Student: The target is a bacterial HEPN domain-containing protein. Its sequence is: MALTPEQKELAKHRFERAKTTLNEAIDEVSRRNFRLAVNRAYYSVFYAMRAFLATVNKDSSKHSGVMSLFNQHFIKTGIVSEISFKSVQALMDLRHEGDYQDFAKITEEEAKGAVETAKIVITMLKETFEKIKES

The starting binder is a nanobody: ELQLVESGGGLVQAGGSLTVSCAASGSISGMGIMGWSRQAPGKERELVAEIQKEGITAYADTVKGRFTISRDNAKNTLYLQMNSLKPEDTAMYYCAASLDEDKVMDEWPYWGQGTQVTVSG

A model of the two together, with the target as the first chain:
């Protein structure tokens, strides 16, 4: 089924937010704000997933719901390669550690790794997103 | 702290229309996202509609084509126009908002107390 103008607009907006958020993550690494860098790296991918979900008019009020729906509609269907599955889960786990004080010792190496993972995931998702948006 | 108060609920016949409103105690122009959820007795709360500051909207499949969300920043009010109402739309309707559109609705900090919509027949 073709995307409505509203679905395209929401999806496009969310993917632009994803790209902007990735740039914030990169900047925060250079400022040595490693917890914030991981936070922004995770949210860049998270918002990209929500952009994809907008194309099938799905959403969730919870992070885990967004992850489950993305897996169901895009990973298990083969539309998005499985490389994102493990990488996205790792980002989610690391963001969880960084946001909750008892585990919040994010190293420079972890922050750089998270940002690099987010770059790879966003790049791969962009190619697929353009195909979906055009359909 | 921003307060949200819903109004306009009531009893309406199936096939009818109703508008619910959400009045804010302060400016909503800076809210990155606002929205409506609903909860029927014995059921989990579900997302109904969202509207971003830029005017971009999203709707649950169950209401798409029948409901219209809008926000009036000058009046600090959020609206939900509900048409072609069905008994299944019976629920308590809640207004919610967040400065940060990146957050999922369960993380949004501002919530109203709800207004009851009952669809008979």
């Amino acid at each position: 089924m073709a995307l409505t103008p509203e679905q395209k607009e929401l999806a496009k907006h969310r993917f632009e937010r994803a790209k902007t958020t990735l740039n914030e993550a990169i900047d925060e690494v250079s400022r040595r704000n490693f917890r914030l860098a991981v936070n922004r790296a995770y949210y860049s991918v998270f918002y990209a997933m929500r952009a994809f979900l907008a194309t099938v008019n799905k959403d969730s009020s919870k992070h885990s719901g967004v992850m489950s729906l993305f897996n169901q509609h895009f990973i298990k269907t083969g539309i998005v390669s499985e490389i994102s599955f493990k990488s996205v889960q790792a980002l989610m786990d690391l963001r969880h550690e960084g946001d909750y004080q008892d585990f919040a010792k994010i190293t420079e190496e972890e922050a750089k790794g998270a940002v690099e993972t987010a770059k790879i995931v966003i790049t791969m998702l962009k190619e697929t997103f353009e195909k979906i948006k055009e359909s | 702290e921003l307060q949200l108060v819903e109004s306009g609920g009531g009893l309406v016949q199936a096939g009818g229309s109703l508008t619910v409103s959400c009045a804010a105690s302060g400016s909503i122009s800076g809210m990155g996202i606002m929205g409506w959820s609903r909860q029927a007795p014995g059921k989990e709360r579900e997302l109904v509609a969202e509207i971003q500051k830029e005017g971009i909207t999203a709707y649950a499949d169950t209401v798409k084509g029948r409901f219209t969300i809008s926000r009036d920043n000058a009046k600090n009010t959020l609206y939900l126009q509900m048409n072609s109402l069905k008994p299944e739309d019976t629920a308590m309707y809640y207004c919610a908002a967040s400065l940060d559109e990146d957050k999922v609705m369960d993380e949004w900090p501002y919530w109203g107390q709800g207004t009851q919509v009952t669809v008979s027949g």

Where does it sit?

Tutor: On a site combining helical target residues, including Leu10, His13, Arg14, Arg17, Phe46 and Tyr47, with a loop from Asn57 to Lys62. Numbering is sequential along each chain, not an antibody scheme. All structures and outcomes here are computed predictions, not measurements.

Student: The first variant pairs Gln52His in CDR2 with Val104Trp in CDR3. Gln52 hydrogen-bonds to target His13, and Val104 rests against target Phe46, Arg50, Ser61 and Lys62. What do you predict for engagement?

Tutor: Probably weaker engagement. No reliable bound arrangement emerges, so there are no new contacts to read. Tryptophan may be too bulky, but neither mutation can be blamed alone. The start remains the working design.

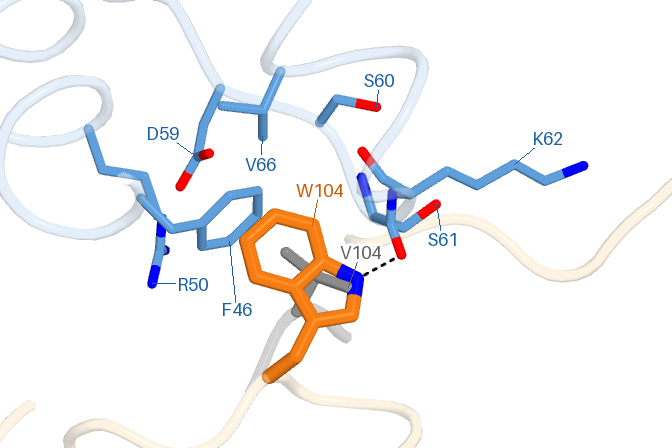
Val104Trp, with the old side chain gray, the new one orange, and target residues including Phe46, Ser61 and Lys62 blue. Dashes in these pictures mark polar contacts in a single prediction; the text goes by what most predictions agree on, which may be fewer bonds.

Student: Does Gln52Tyr alone, replacing that same partner of target His13, leave less affinity?

Tutor: No, it is predicted to hold more, and joins the working design. Tyr52 lies against target Leu10 and His13 and hydrogen-bonds to Arg14. The ring likely adds packing surface while its hydroxyl supplies a polar contact.

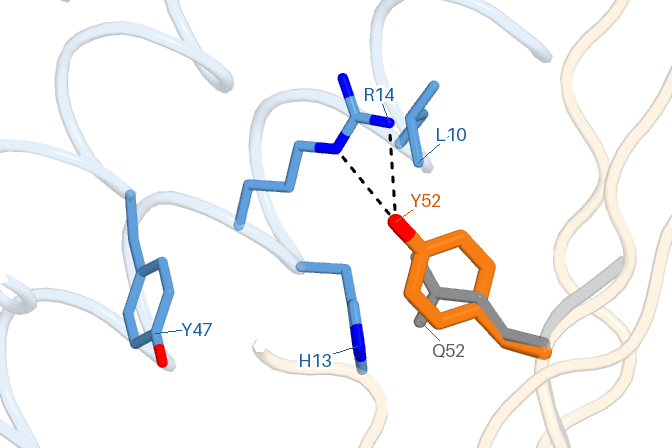
Gln52Tyr beside target Leu10, His13, Arg14 and Tyr47.

Student: Characterise Asp102Gly with Lys103Leu, in CDR3. Asp102 forms salt bridges with target Arg17 and Arg40, and both packs and hydrogen-bonds with Tyr47. Lys103 only grazes target Arg50.

Tutor: Favourable: predicted binding improves, and both are kept. Neither new residue makes much contact, but binder Asp100 gains a salt bridge to target Arg17, and binder Glu54 and Glu101 settle against target His13. The loop may seat better, though the credit cannot be divided between the mutations.

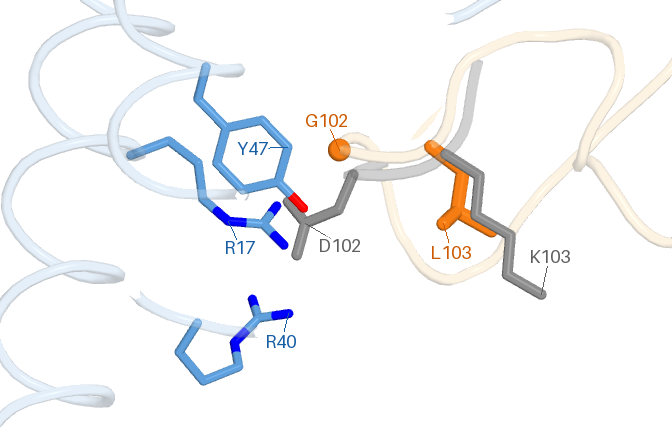
Asp102Gly and Lys103Leu with target Arg17, Arg40 and Tyr47.

Student: Asp100 now pairs with target Arg17. Does Asp100Leu push affinity up or down?

Tutor: Down, by prediction, so Asp100 stays. Leucine finds no steady partner, and binder Tyr59 loses its backbone hydrogen bond to target Asn57, despite contacts gained by binder Glu101 and Glu107. An acid probably suits this arginine's surroundings better than a hydrocarbon does.

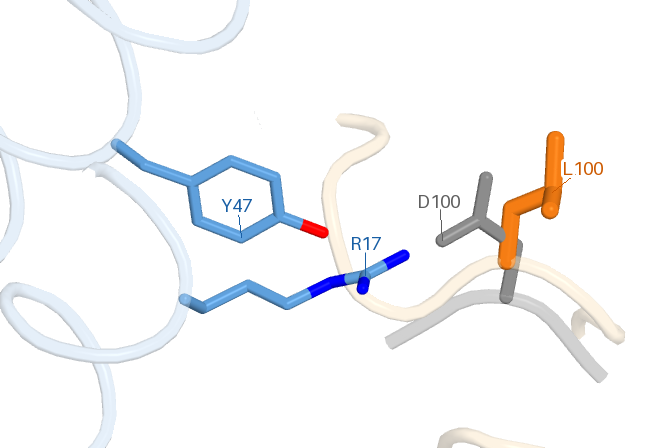
Asp100Leu near target Arg17 and Tyr47.

Student: Its neighbour Glu101 packs against and hydrogen-bonds to target His13. So if I introduce Glu101Asn, does binding go down?

Tutor: Yes, predicted binding drops sharply, and Glu101 stays. Asn101 only brushes target His13, Arg17 and Arg50, and the binder's backbone bond to target Asn57 goes again. Shorter and uncharged, asparagine probably cannot hold this basic patch.

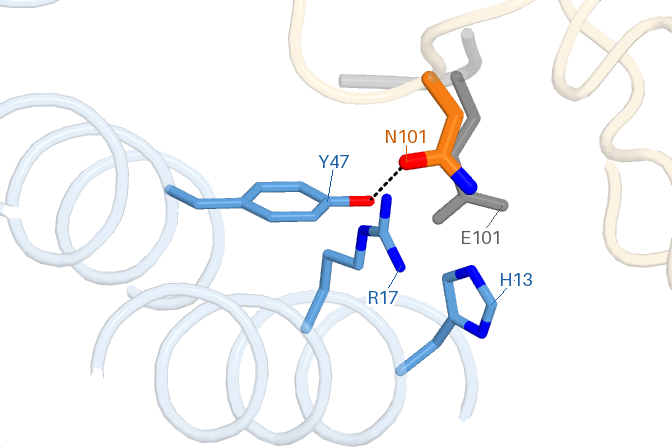
Glu101Asn with target His13, Arg17 and Tyr47.

Student: Asp106, also in CDR3, touches target Ser61 and Lys62, holding Ser61 by a backbone-to-backbone hydrogen bond and a second hydrogen bond. What's the verdict on Asp106Leu?

Tutor: Unfavourable: weaker computed binding, so it is set aside. Leucine keeps the packing and backbone pairing but loses the second bond, and binder Tyr59 releases target Asn57. That suggests the polar side chain matters against this loop.

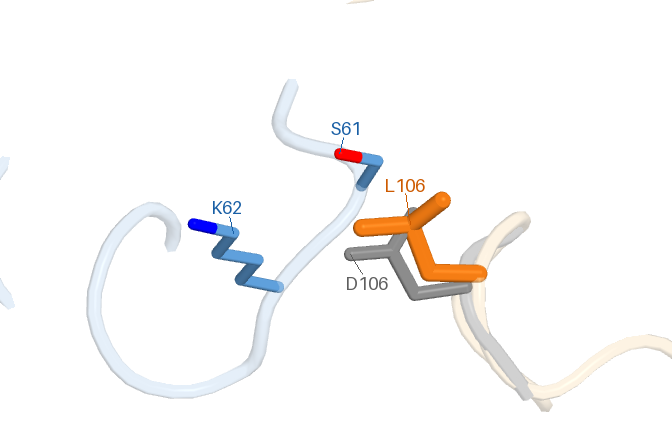
Asp106Leu beside target Ser61 and Lys62.

Student: Tyr59, in CDR2, makes that backbone bond to target Asn57. Predict the consequence of Tyr59Phe.

Tutor: Probably no change in engagement. Phenylalanine makes the same bond, which needs no side-chain hydroxyl, and that likely explains the tolerance. The working design keeps Tyr59.

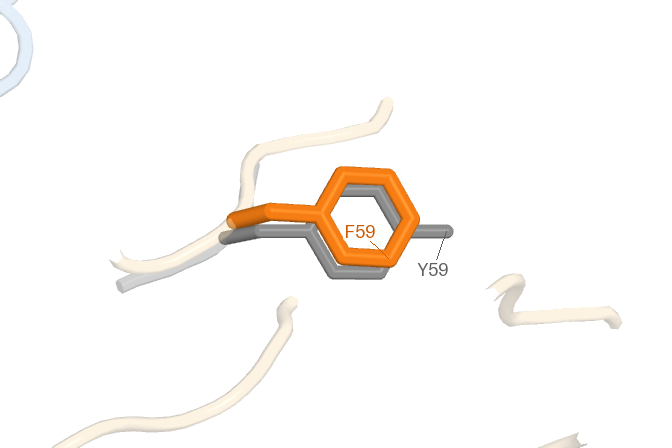
Tyr59Phe, with no target residue close enough to draw.

Student: Val104 now nestles against target Phe46, Ser61 and Lys62. Does the Val104Ile variant retain less affinity?

Tutor: Yes, it is predicted to retain less, so valine stays. Isoleucine additionally reaches target Ser60 and His63, but binder Asp106 loses its packing with target Lys62, and binder Tyr59 its bond to target Asn57. The extra carbon may crowd a snug space: touching more residues need not mean fitting better.

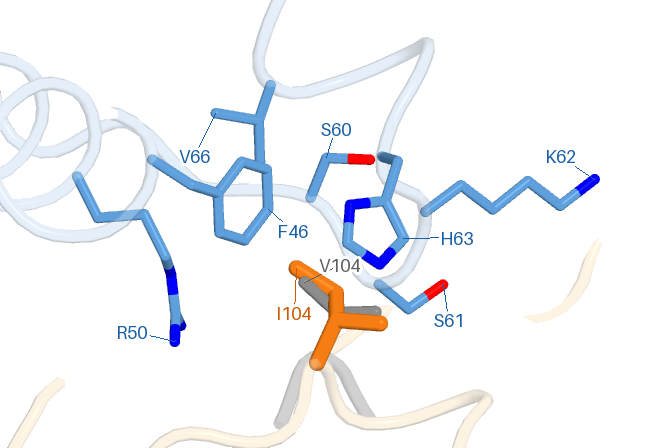
Val104Ile among target Phe46, Ser60, Ser61, Lys62 and His63.

Student: Ala58, in CDR2, hardly reaches target Leu10. How would you characterise Ala58Tyr?

Tutor: Favourable: modelled binding improves, and it is carried forward. Tyr58 packs against target Leu10, Asn57, Lys58 and Asp59, and hydrogen-bonds to the Asp59 backbone. Binder Glu50 gains a salt bridge to target Arg50, while binder Glu54 leaves target His13. The ring seems to fill unused space between the target's helix and loop.

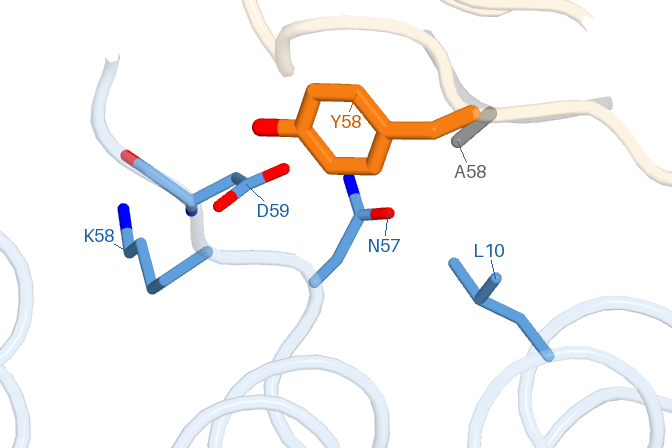
Ala58Tyr with target Leu10, Asn57, Lys58 and Asp59.

Student: Ile56, in CDR2, lies on target Glu9, Leu10 and His13, while Gly102 skims target Arg17, Tyr47 and Arg50. Do Ile56Pro and Gly102Ser together move affinity up or down?

Tutor: Neither direction, the prediction suggests, so neither is kept. Proline covers the same residues, serine meets target Tyr47, and binder Glu101 gains hydrogen bonds to that tyrosine. Binder Asp100 loses its bridge to target Arg17, so gains and losses may cancel.

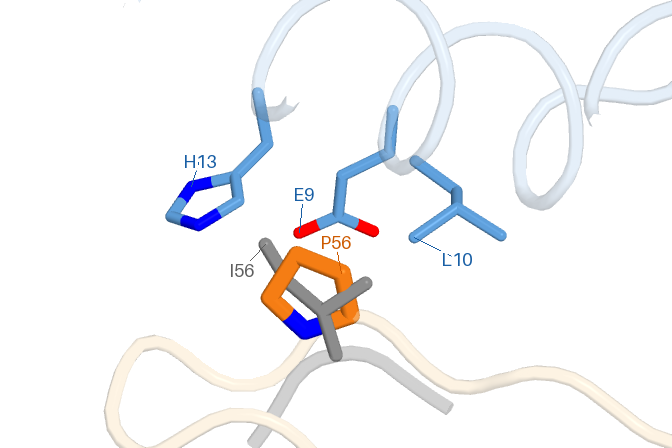
Ile56Pro against target Glu9, Leu10 and His13.

Student: And if I introduce Gly102Tyr at that lightly touching glycine, does binding go down?

Tutor: No, it is expected to hold steady, and glycine stays. Tyr102 packs against target Arg17, Tyr43 and Tyr47 and hydrogen-bonds to Thr21. Target Tyr47 gains hydrogen bonds too, but binder Asp100 again loses its salt bridge. This looks like an even trade at a position with room to spare.

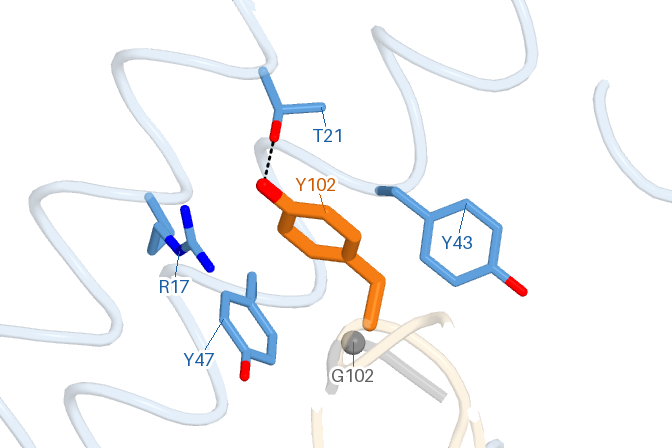
Gly102Tyr among target Arg17, Thr21, Tyr43 and Tyr47.

Student: Glu107, in CDR3, hydrogen-bonds to target His63. What's the binding verdict on Glu107Thr?

Tutor: Indifferent: no real predicted change. Threonine has no lasting target contact, so the original bond probably contributes little. Glu107 remains.

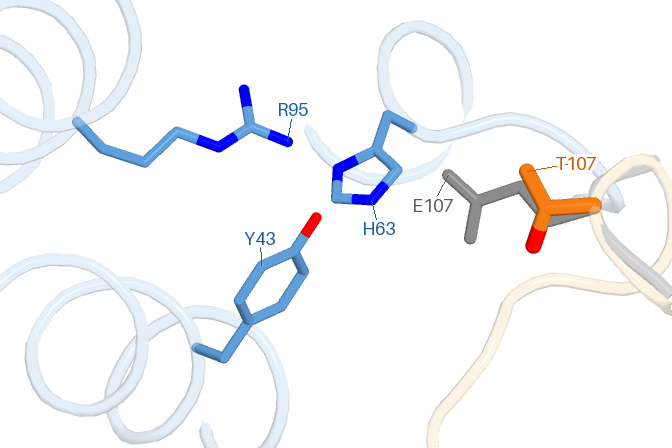
Glu107Thr near target Tyr43, His63 and Arg95.

Student: Predict engagement for Ile56Val with Val104Ile. Ile56 contacts target Glu9, Leu10 and His13, and Val104 contacts target Phe46, Ser61 and Lys62.

Tutor: Probably much weaker, so both are dropped. Val56 no longer reaches target His13. Ile104 again extends to target Ser60 and His63, while binder Asp106 loses target Lys62. Val104Ile is unfavourable alone in the earlier working design, and shortening residue 56 may add to the cost, though no variant isolates that mutation.

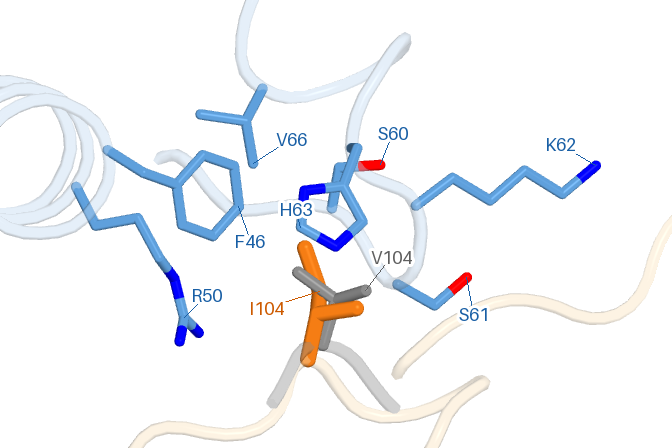
Val104Ile with target Phe46, Ser60, Ser61, Lys62 and His63.

Student: Does Ile56Phe, on that same patch of target Glu9, Leu10 and His13, retain less affinity?

Tutor: No, its computed affinity is about the same, and isoleucine stays. Phenylalanine covers the whole patch, although binder Glu50 loses target Arg50 and binder Tyr58 loses target Leu10. Coverage may matter more here than exact shape.

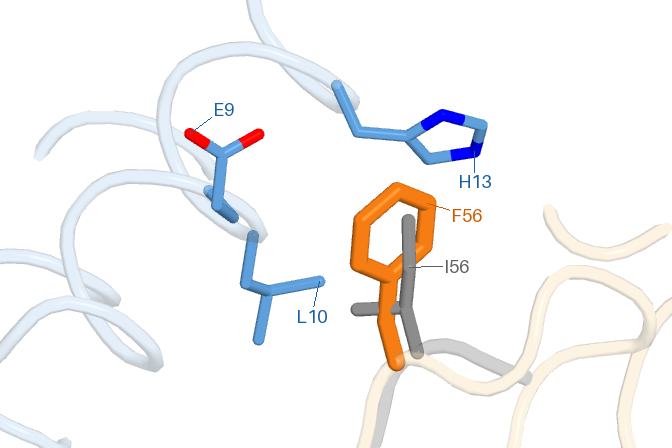
Ile56Phe beside target Glu9, Leu10 and His13.

Student: Glu101 holds target His13 and, in this working design, also forms a salt bridge with target Arg17. Characterise Glu101Met.

Tutor: Unfavourable: predicted binding suffers, so glutamate stays. Methionine still leans on target His13 but makes neither the hydrogen bond nor the salt bridge. Binder Glu50 also loses its bridges to target Arg14 and Arg50. Together with asparagine, this suggests that position 101 needs both reach and charge.

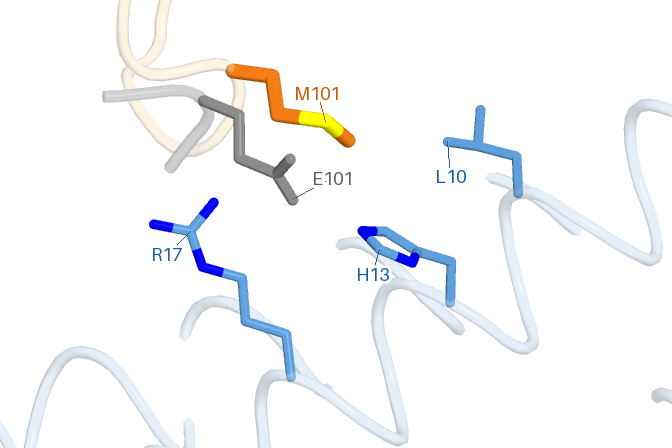
Glu101Met near target Leu10, His13 and Arg17.

Student: Which design comes out best overall?

Tutor: The one carrying Gln52Tyr, Ala58Tyr, Asp102Gly and Lys103Leu. It is predicted to bind far better than the start, with a confidently modelled interface. Its sequence is: ELQLVESGGGLVQAGGSLTVSCAASGSISGMGIMGWSRQAPGKERELVAEIYKEGITYYADTVKGRFTISRDNAKNTLYLQMNSLKPEDTAMYYCAASLDEGLVMDEWPYWGQGTQVTVSG

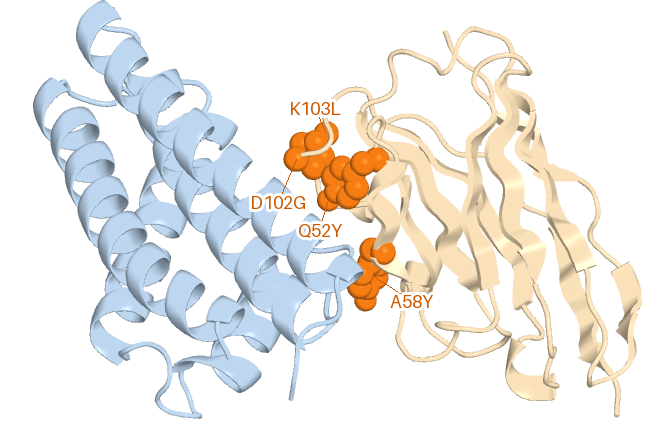
The whole final complex, target pale blue and binder pale orange, with side chains that differ from the start as orange spheres.

Student: So what does this target want from a binder?

Tutor: In CDR2, the predictions favour tyrosines that both pack and hydrogen-bond: Tyr52 against the target's Leu10, His13 and Arg14, and Tyr58 spanning that helix and the target loop. Binder position 56 appears to need a nonpolar side chain reaching target His13, as isoleucine, proline and phenylalanine do.

In CDR3, they favour Asp100 and especially Glu101 facing target Arg17 and His13, a compact valine at 104 beside target Phe46, and Asp106 on target Ser61. Binder Glu50 and Asp61 also form salt bridges, but no variant tests them.

Binder positions 59 and 107 tolerate the substitutions tried, and 102 accommodates glycine, serine or tyrosine. The predictions argue against enlarging residue 104, shortening and neutralising 101, or putting hydrophobic side chains at 100, 101 or 106.